Swapping residues in a minibinder against an enediyne biosynthesis thioesterase

Our target is an enediyne biosynthesis thioesterase from Bacteroidota.

Here is its sequence: MPIINTNEGAYYEYRFVTSFEETNVVGNIYFANYAVWQGKCREMFLYEYCPDIIEEIKNGLHLITLDLSIQYIGQLFAFNKVVMKMYMEAQSVSRILMRFEYYLEQDGNLTLVCKGHQATAAMREINGMMISTHFPESMMDIEGLLAGA

And here is the minibinder we start from: SNLPRRITIEAPFPILGVPLTMNALWERDDNGEPSLDLTIEGEGFSLDAYIEDGEVVLDIEYRGREYEYAFPVDDDFFKVLYRILEIVKEVIAQ

Predicted complex (target, then binder):
Amino acid sequence: MPIINTNEGAYYEYRFVTSFEETNVVGNIYFANYAVWQGKCREMFLYEYCPDIIEEIKNGLHLITLDLSIQYIGQLFAFNKVVMKMYMEAQSVSRILMRFEYYLEQDGNLTLVCKGHQATAAMREINGMMISTHFPESMMDIEGLLAGA
Amino acid sequence: SNLPRRITIEAPFPILGVPLTMNALWERDDNGEPSLDLTIEGEGFSLDAYIEDGEVVLDIEYRGREYEYAFPVDDDFFKVLYRILEIVKEVIAQ
């Protein structure tokens, strides 16, 4: 899905439609799904724009979620159109900090329903311990990809 | 599975017509041991949840009555959260 460039920065756009599996029978979306969607959005971005990280993961690189925050603003229900926007707020050789905005799309209008953040670290197992490591060189340009607006 | 080391949640929500606000901080230390600092507050309702001795402990006050619950901790915070919300619903429904 696309990277969208704006005067306020670039973001990765991830669109989907919710379903009953993500809700109770008569209720709103379960809180846990908002966290799952952050992970999915990140992974789809990496798959599409940073494919060598996928090979590195197969070869023992771990992407560890250190911090995750969710601020719920409005409710979502089954069969709602969701637009997620992922911004790269900060990046180092070993960590990325992402900011998420979740929108409900109705009749061509977007309504902000949730905000989130996620800090993710690159790690490898050394002598039975998870140790901080560097992202692949291709990921050294992720901030450039998302900051190049 | 890739479980976060720290989860922070802020959520306004009503249960059975009672407006509530939840704030949660879930963390794991370097040994993987979880800790919880969760509050739910509303008109006439207060809840504190924390982990003690491998259990999630809930201290609840509602309409002048006190309730205490405990259940085994789960590594998946959202399973813990849903168990807490079911208990909140039961207390309010009484």
């Amino acid at each position: 899905m696309p990277i969208i460039n704006t005067n306020e920065g670039a973001y990765y756009e991830y669109r989907f439609v919710t379903s009953f599996e993500e809700t109770n029978v008569v209720g709103n979306i379960y809180f846990a799904n908002y966290a799952v969607w952050q992970g999915k959005c990140r992974e789809m971005f990496l798959y599409e724009y940073c494919p060598d990280i996928i090979e590195e993961i197969k070869n023992g690189l771990h992407l560890i979620t250190l911090d995750l925050s969710i601020q719920y603003i409005g409710q979502l229900f089954a069969f709602n159109k969701v637009v997620m926007k992922m911004y790269m707020e900060a990046q180092s050789v070993s960590r990325i900090l992402m900011r998420f905005e979740y929108y409900l799309e109705q009749d061509g209008n977007l309504t902000l329903v949730c905000k989130g953040h996620q800090a993710t670290a690159a790690m490898r197992e050394i002598n039975g311990m998870m140790i901080s490591t560097h992202f692949p060189e291709s990921m050294m340009d992720i901030e450039g990809l998302l900051a190049g607006a | 599975s890739n479980l976060p080391r720290r989860i922070t949640i802020e959520a306004p929500f009503p249960i059975l017509g009672v407006p509530l606000t939840m704030n949660a901080l879930w963390e794991r230390d370097d040994n993987g041991e979880p800790s919880l600092d969760l509050t739910i507050e509303g008109e006439g309702f207060s809840l504190d949840a924390y982990i003690e001795d491998g259990e999630v402990v809930l201290d609840i006050e509602y309409r002048g009555r006190e309730y205490e619950y405990a259940f085994p901790v789960d590594d998946d915070f959202f399973k813990v959260l849903y168990r807490i919300l079911e208990i909140v619903k039961e207390v309010i429904a009484q």

Every structure and every change in binding that follows is a computer prediction, with nothing measured at the bench.

In round one we make two swaps in the binder, I9Y/F78A, and predicted affinity falls sharply. In the starting design, our template for now, I9 on the first strand rests against the target's Y72, and F78 on the helix nestles against the target's F31, A32 and A35. The variant has no reliable placement on the target. Alanine may leave a hydrophobic gap, or tyrosine may crowd the strand, but we cannot separate the two.

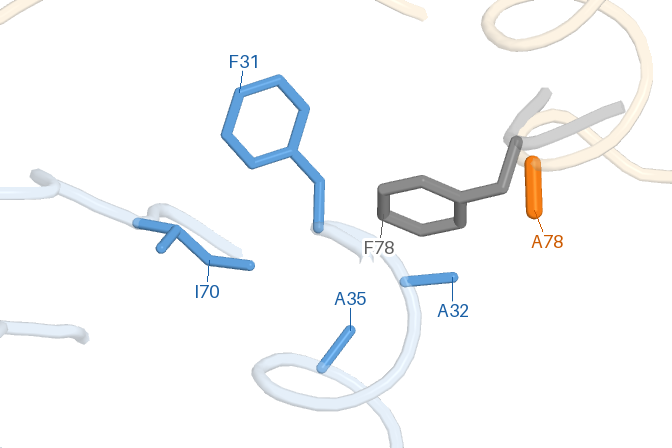
F78A is overlaid on the template's pose near target F31, A32, A35 and I70, with the old side chain gray, the new one orange and the target's residues blue. The close-ups each come from a single predicted structure, whose polar contacts are dashed; only those that persist from model to model count as bonds in the text.

Round two tries L81E, and computed binding goes far down. The binder's L81 sits on the helix and presses against the target's F31. With glutamate there, no dependable bound arrangement emerges. A likely reason is that a charged group is costly to bury against a nonpolar ring. We keep the leucine.

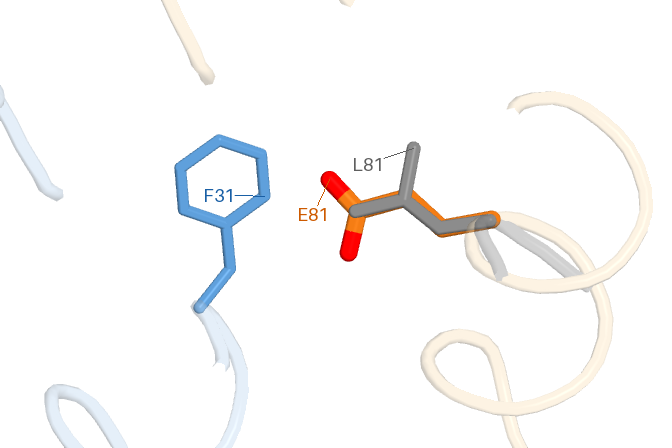
L81E is overlaid on the template's pose beside target F31.

With I7V/L81W in round three, the modelled interface deteriorates. In the template, I7 on the first strand only grazes the target's L68, while L81 meets the target's F31. Where the variant sits is uncertain, so we have no new contacts to read. Tryptophan is hydrophobic but may be too bulky for a leucine's space, and the shorter valine could also contribute. Neither swap is kept.

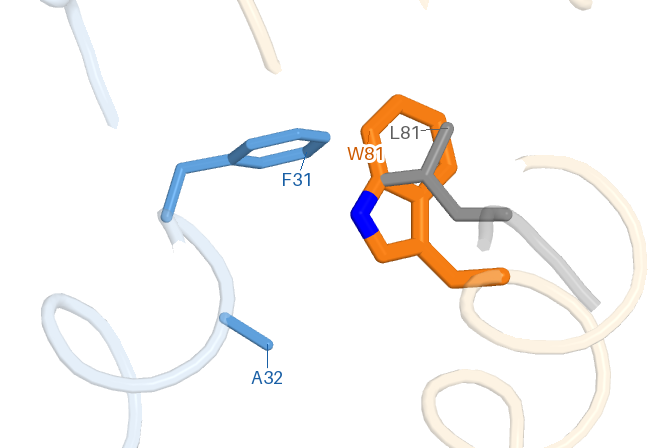
L81W is shown with target F31 and A32.

Round four is R6I, and predicted affinity decreases steeply. The binder's R6, on the first strand, makes backbone hydrogen bonds with the backbone of target L66 and L68, and lies against target D67. Isoleucine could in principle make the same bonds, yet the variant cannot be placed with confidence. Perhaps a long, positive side chain suits the acidic D67 better than a branched, oily one does.

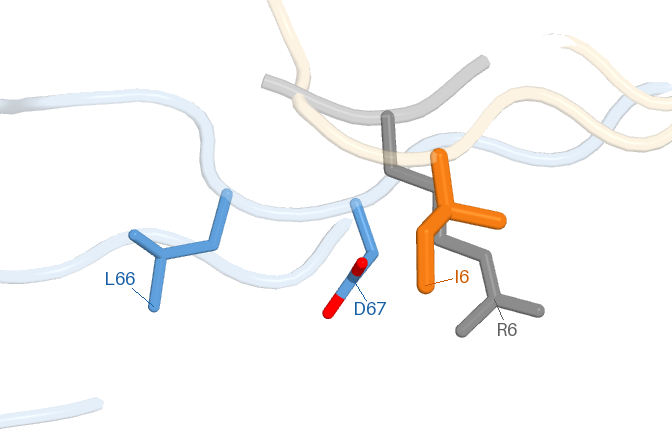
R6I appears next to target L66 and D67.

In round five, R5F sends computed binding a long way down. The binder's R5 lies in the loop leading into the first strand, where its backbone bonds to that of target T65 and L66 and it leans on L66. With phenylalanine, the prediction settles on no clear binding mode. The old contacts do not explain so large a loss, and the template stands.

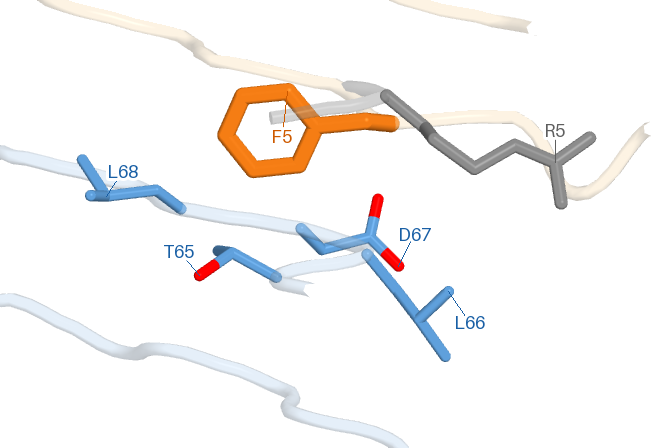
R5F is drawn with target T65, L66, D67 and L68.

Round six combines R5K/L81K, and the modelled interface deteriorates badly. Lysine preserves the positive charge of the binder's R5 near target T65 and L66, but at binder position 81 it puts a charge where leucine touched the target's F31. We get no trustworthy complex. Given L81E, I suspect position 81, although neither lysine is tested alone.

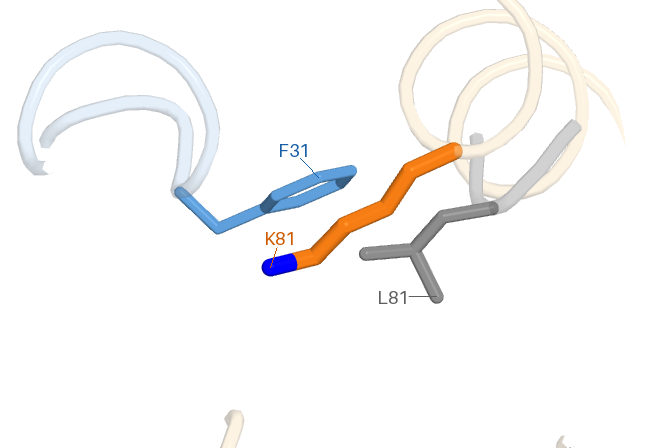
L81K is seen beside target F31.

For round seven the swap is P4S, and predicted affinity falls by a wide margin. P4, in the binder's opening loop, tucks against the target's T65 and L68, whereas the serine variant has no well-defined position on the target. Proline offers a small nonpolar ring and stiffens the backbone, so a flexible, polar serine may cost both packing and shape. Proline stays.

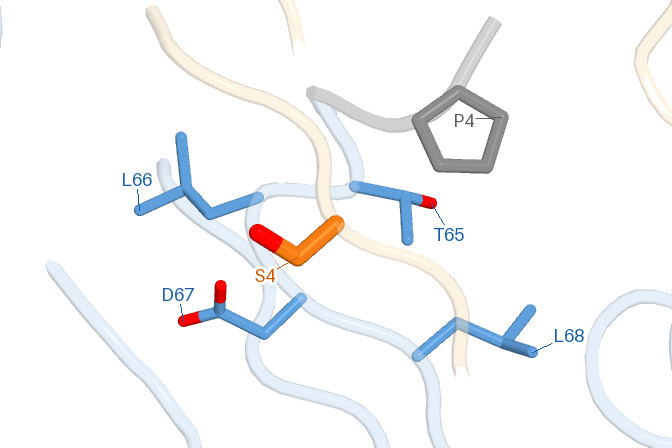
P4S is overlaid on the template's pose with target T65, L66, D67 and L68.

Round eight brings Q94N, and predicted affinity rises. This is the binder's very last residue, and neither glutamine nor the shorter asparagine makes any lasting contact with the target. The contacts offer no explanation for the gain. We carry N94 forward in a new template.

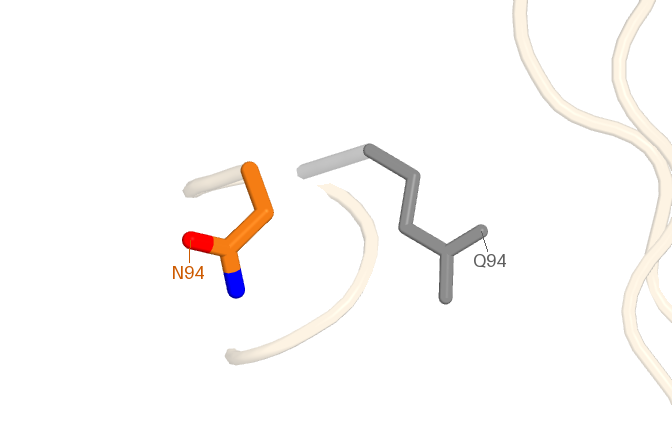
Q94N is shown with no target residue near enough to draw.

In round nine we try P14E/F78W, and computed binding goes up. On the binder's first strand, P14 only brushes the target's Q75, and E14 has no consistent partner. On the helix, W78 keeps phenylalanine's contacts with target F31, A32 and A35, along with a hydrogen bond from its own backbone to target Y30, and it also reaches target I70. The larger ring plausibly fills this hydrophobic patch better, though this round alone cannot assign the credit. Both swaps enter the template.

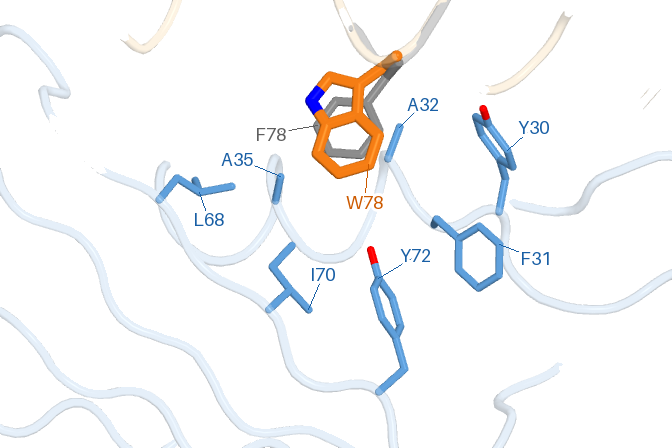
F78W is shown among target Y30, F31, A32, A35, L68, I70 and Y72.

Round ten pairs P12N/Y69R, and the modelled interface improves. The binder's P12 rests on the target's Y72, while N12 makes a backbone-to-backbone hydrogen bond with it. Proline has no amide hydrogen to donate, so replacing it may let the strand pairing run further. Binder position 69, on the sixth strand, has no stable target contact before or after. That points toward P12N without proving it, and we take both forward.

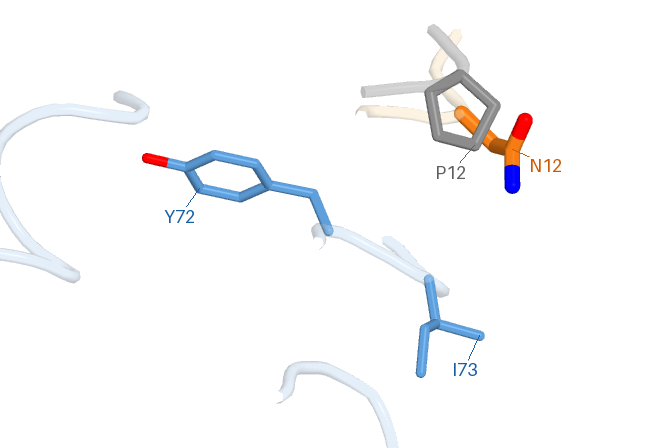
P12N is drawn beside target Y72 and I73.

Round eleven, T8S, leaves predicted affinity about the same. Serine retains the backbone hydrogen bonds that the binder's T8 makes with target L68 and I70, but loses threonine's packing against target S69. At this point on the first strand, the backbone seems to matter more than the extra methyl group. With nothing gained, the template keeps threonine.

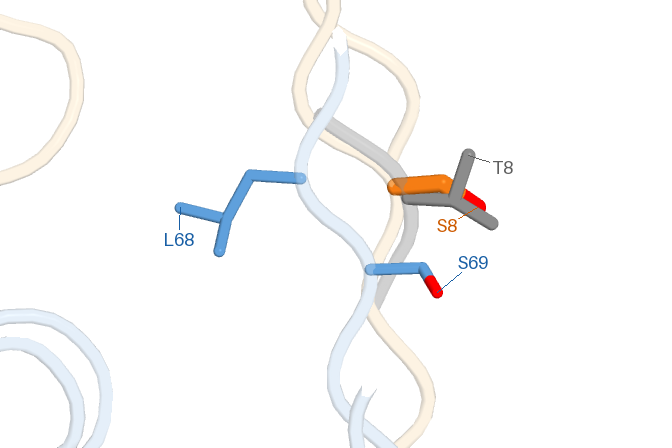
T8S appears with target L68 and S69.

In round twelve, with W78F/Y82R, predicted affinity decreases. Phenylalanine at binder position 78 no longer reaches the target's I70. One helical turn along, the binder's Y82 lies against target N24, V25 and Y30 and hydrogen bonds to the backbone of V25. Arginine holds on to Y30, by packing and through its own backbone, but gives up N24 and V25. Either loss could matter, and both swaps are set aside.

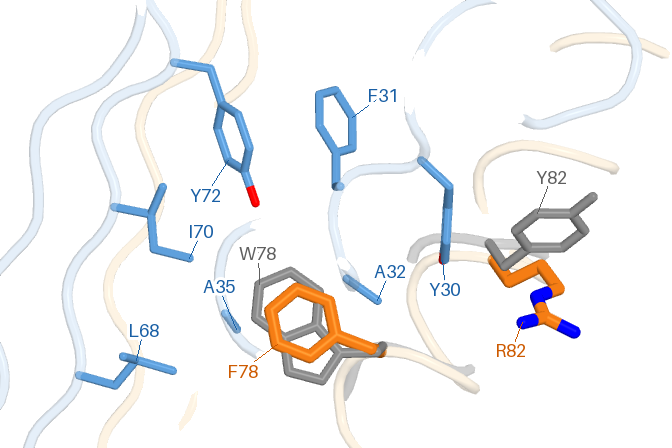
W78F/Y82R is shown with target Y30, F31, A32, A35, L68, I70 and Y72.

Round thirteen tests R6M/F13M on the first strand, and computed binding goes down. The binder's M6 preserves the backbone bonds to target L66 and L68 and adds contact with target D67. The binder's F13, however, sits against the target's F31, which M13 hardly reaches. Elsewhere, binder P4 loses touch with target L68, and the backbone of binder Y82 loses its bond to target Y30. Removing the aromatic ring is a plausible cause, but so is removing the arginine, given R6I.

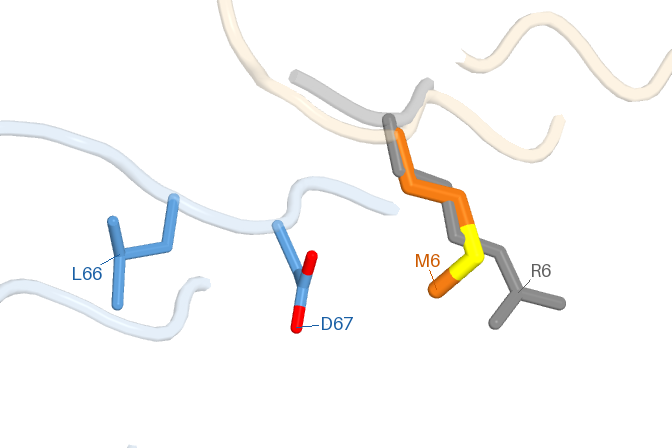
R6M is seen next to target L66 and D67.

Round fourteen makes W78F on its own, and predicted affinity falls. Phenylalanine still meets target F31, A32 and A35 and keeps its backbone bond to target Y30. But the contact with target I70 disappears, and the binder's A11 comes away from the target's F31. This isolates a benefit of tryptophan, probably because it spans the space between the target's helix and strand. W78 remains in the template.

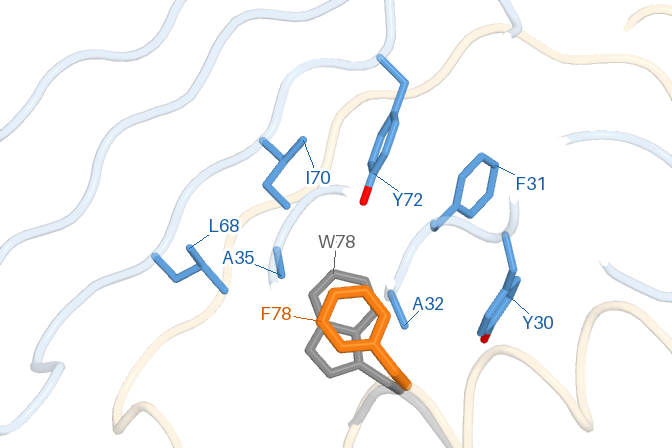
W78F is drawn among target Y30, F31, A32, A35, L68, I70 and Y72.

With I9Y/L81Y in round fifteen, the modelled interface deteriorates severely. The template's I9 fits against target I70 and Y72, and its L81 against target F31, but the variant finds no convincing way to dock. Both sites trade an aliphatic side chain for a larger ring with a polar tip, which may not fit. We cannot say how the blame divides, and we keep neither.

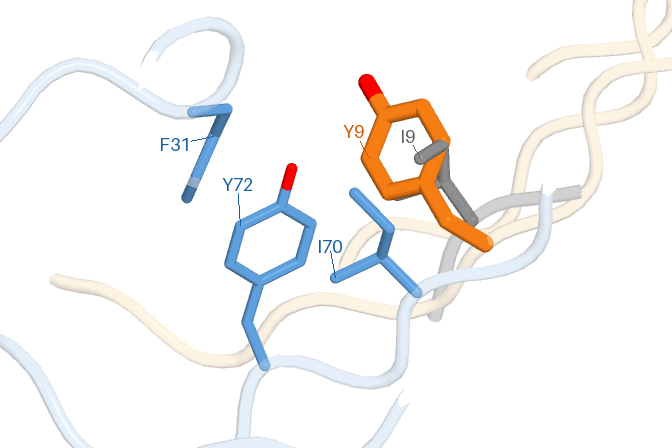
I9Y is overlaid on the template's pose near target F31, I70 and Y72.

Round sixteen is F13S, and predicted affinity decreases. Where the binder's F13 meets the target's F31, serine merely skims target Q75. Hydrogen bonds vanish elsewhere too: the one between binder N12 and target Y72, and those from the backbones of binder W78 and Y82 to target Y30. So the ring appears both to cover F31 and to steady the surrounding interface. We retain phenylalanine.

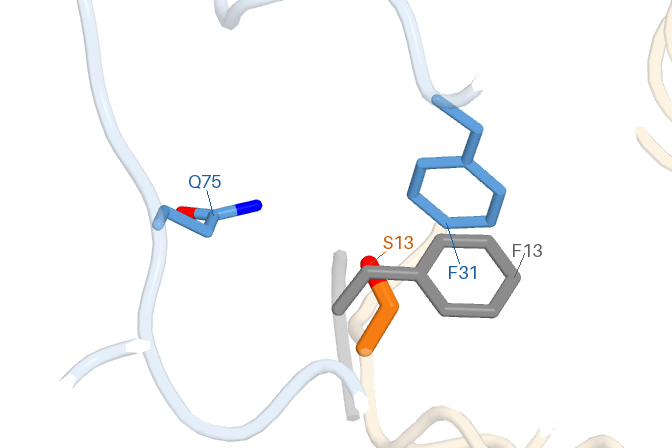
F13S is shown with target F31 and Q75.

The best design overall is therefore the template from round ten, carrying P12N/P14E/Y69R/F78W/Q94N. Its predicted affinity is far above that of the start, and its interface is modelled with confidence.

Here is its sequence: SNLPRRITIEANFEILGVPLTMNALWERDDNGEPSLDLTIEGEGFSLDAYIEDGEVVLDIEYRGREYERAFPVDDDFWKVLYRILEIVKEVIAN

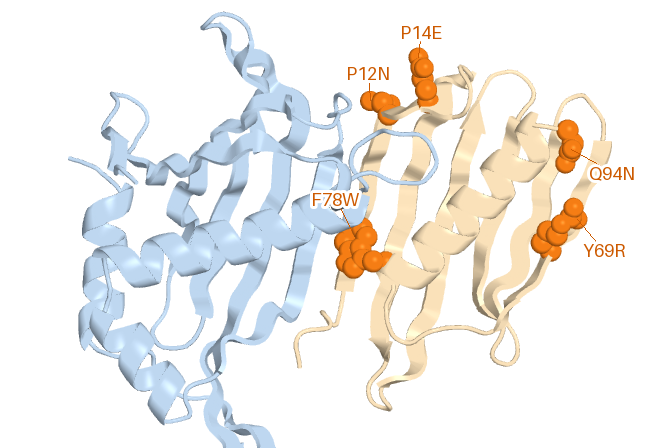
The whole final complex is shown with the target pale blue, the binder pale orange and the side chains that differ from the start as orange spheres.

So what does this target want? The predictions favor a binder that pairs backbone to backbone with target L66, L68, I70 and Y72, using binder residues 5, 6, 8, 10 and 12. Along that stretch of the binder they favor proline at 4, arginines at 5 and 6, and probably a residue with a free backbone amide at 12. Threonine and serine serve about equally at 8.

They also favor a hydrophobic cradle around the target's F31, built from the binder's A11, F13, M22, W78, L81 and L85. Tryptophan at 78, reaching across to target I70, is the best supported gain at the interface. Beside it, the binder does best with phenylalanine at 13 and leucine at 81. Isoleucine at 9 and tyrosine at 82 look worth keeping too, though that evidence comes only from paired swaps.

As for what to avoid in the binder, the predictions argue against serine at 4 or 13, hydrophobic replacements for the arginines at 5 and 6, a smaller side chain at 78, and charge at 81. Less certainly, they also argue against bulky rings at 9 and 81.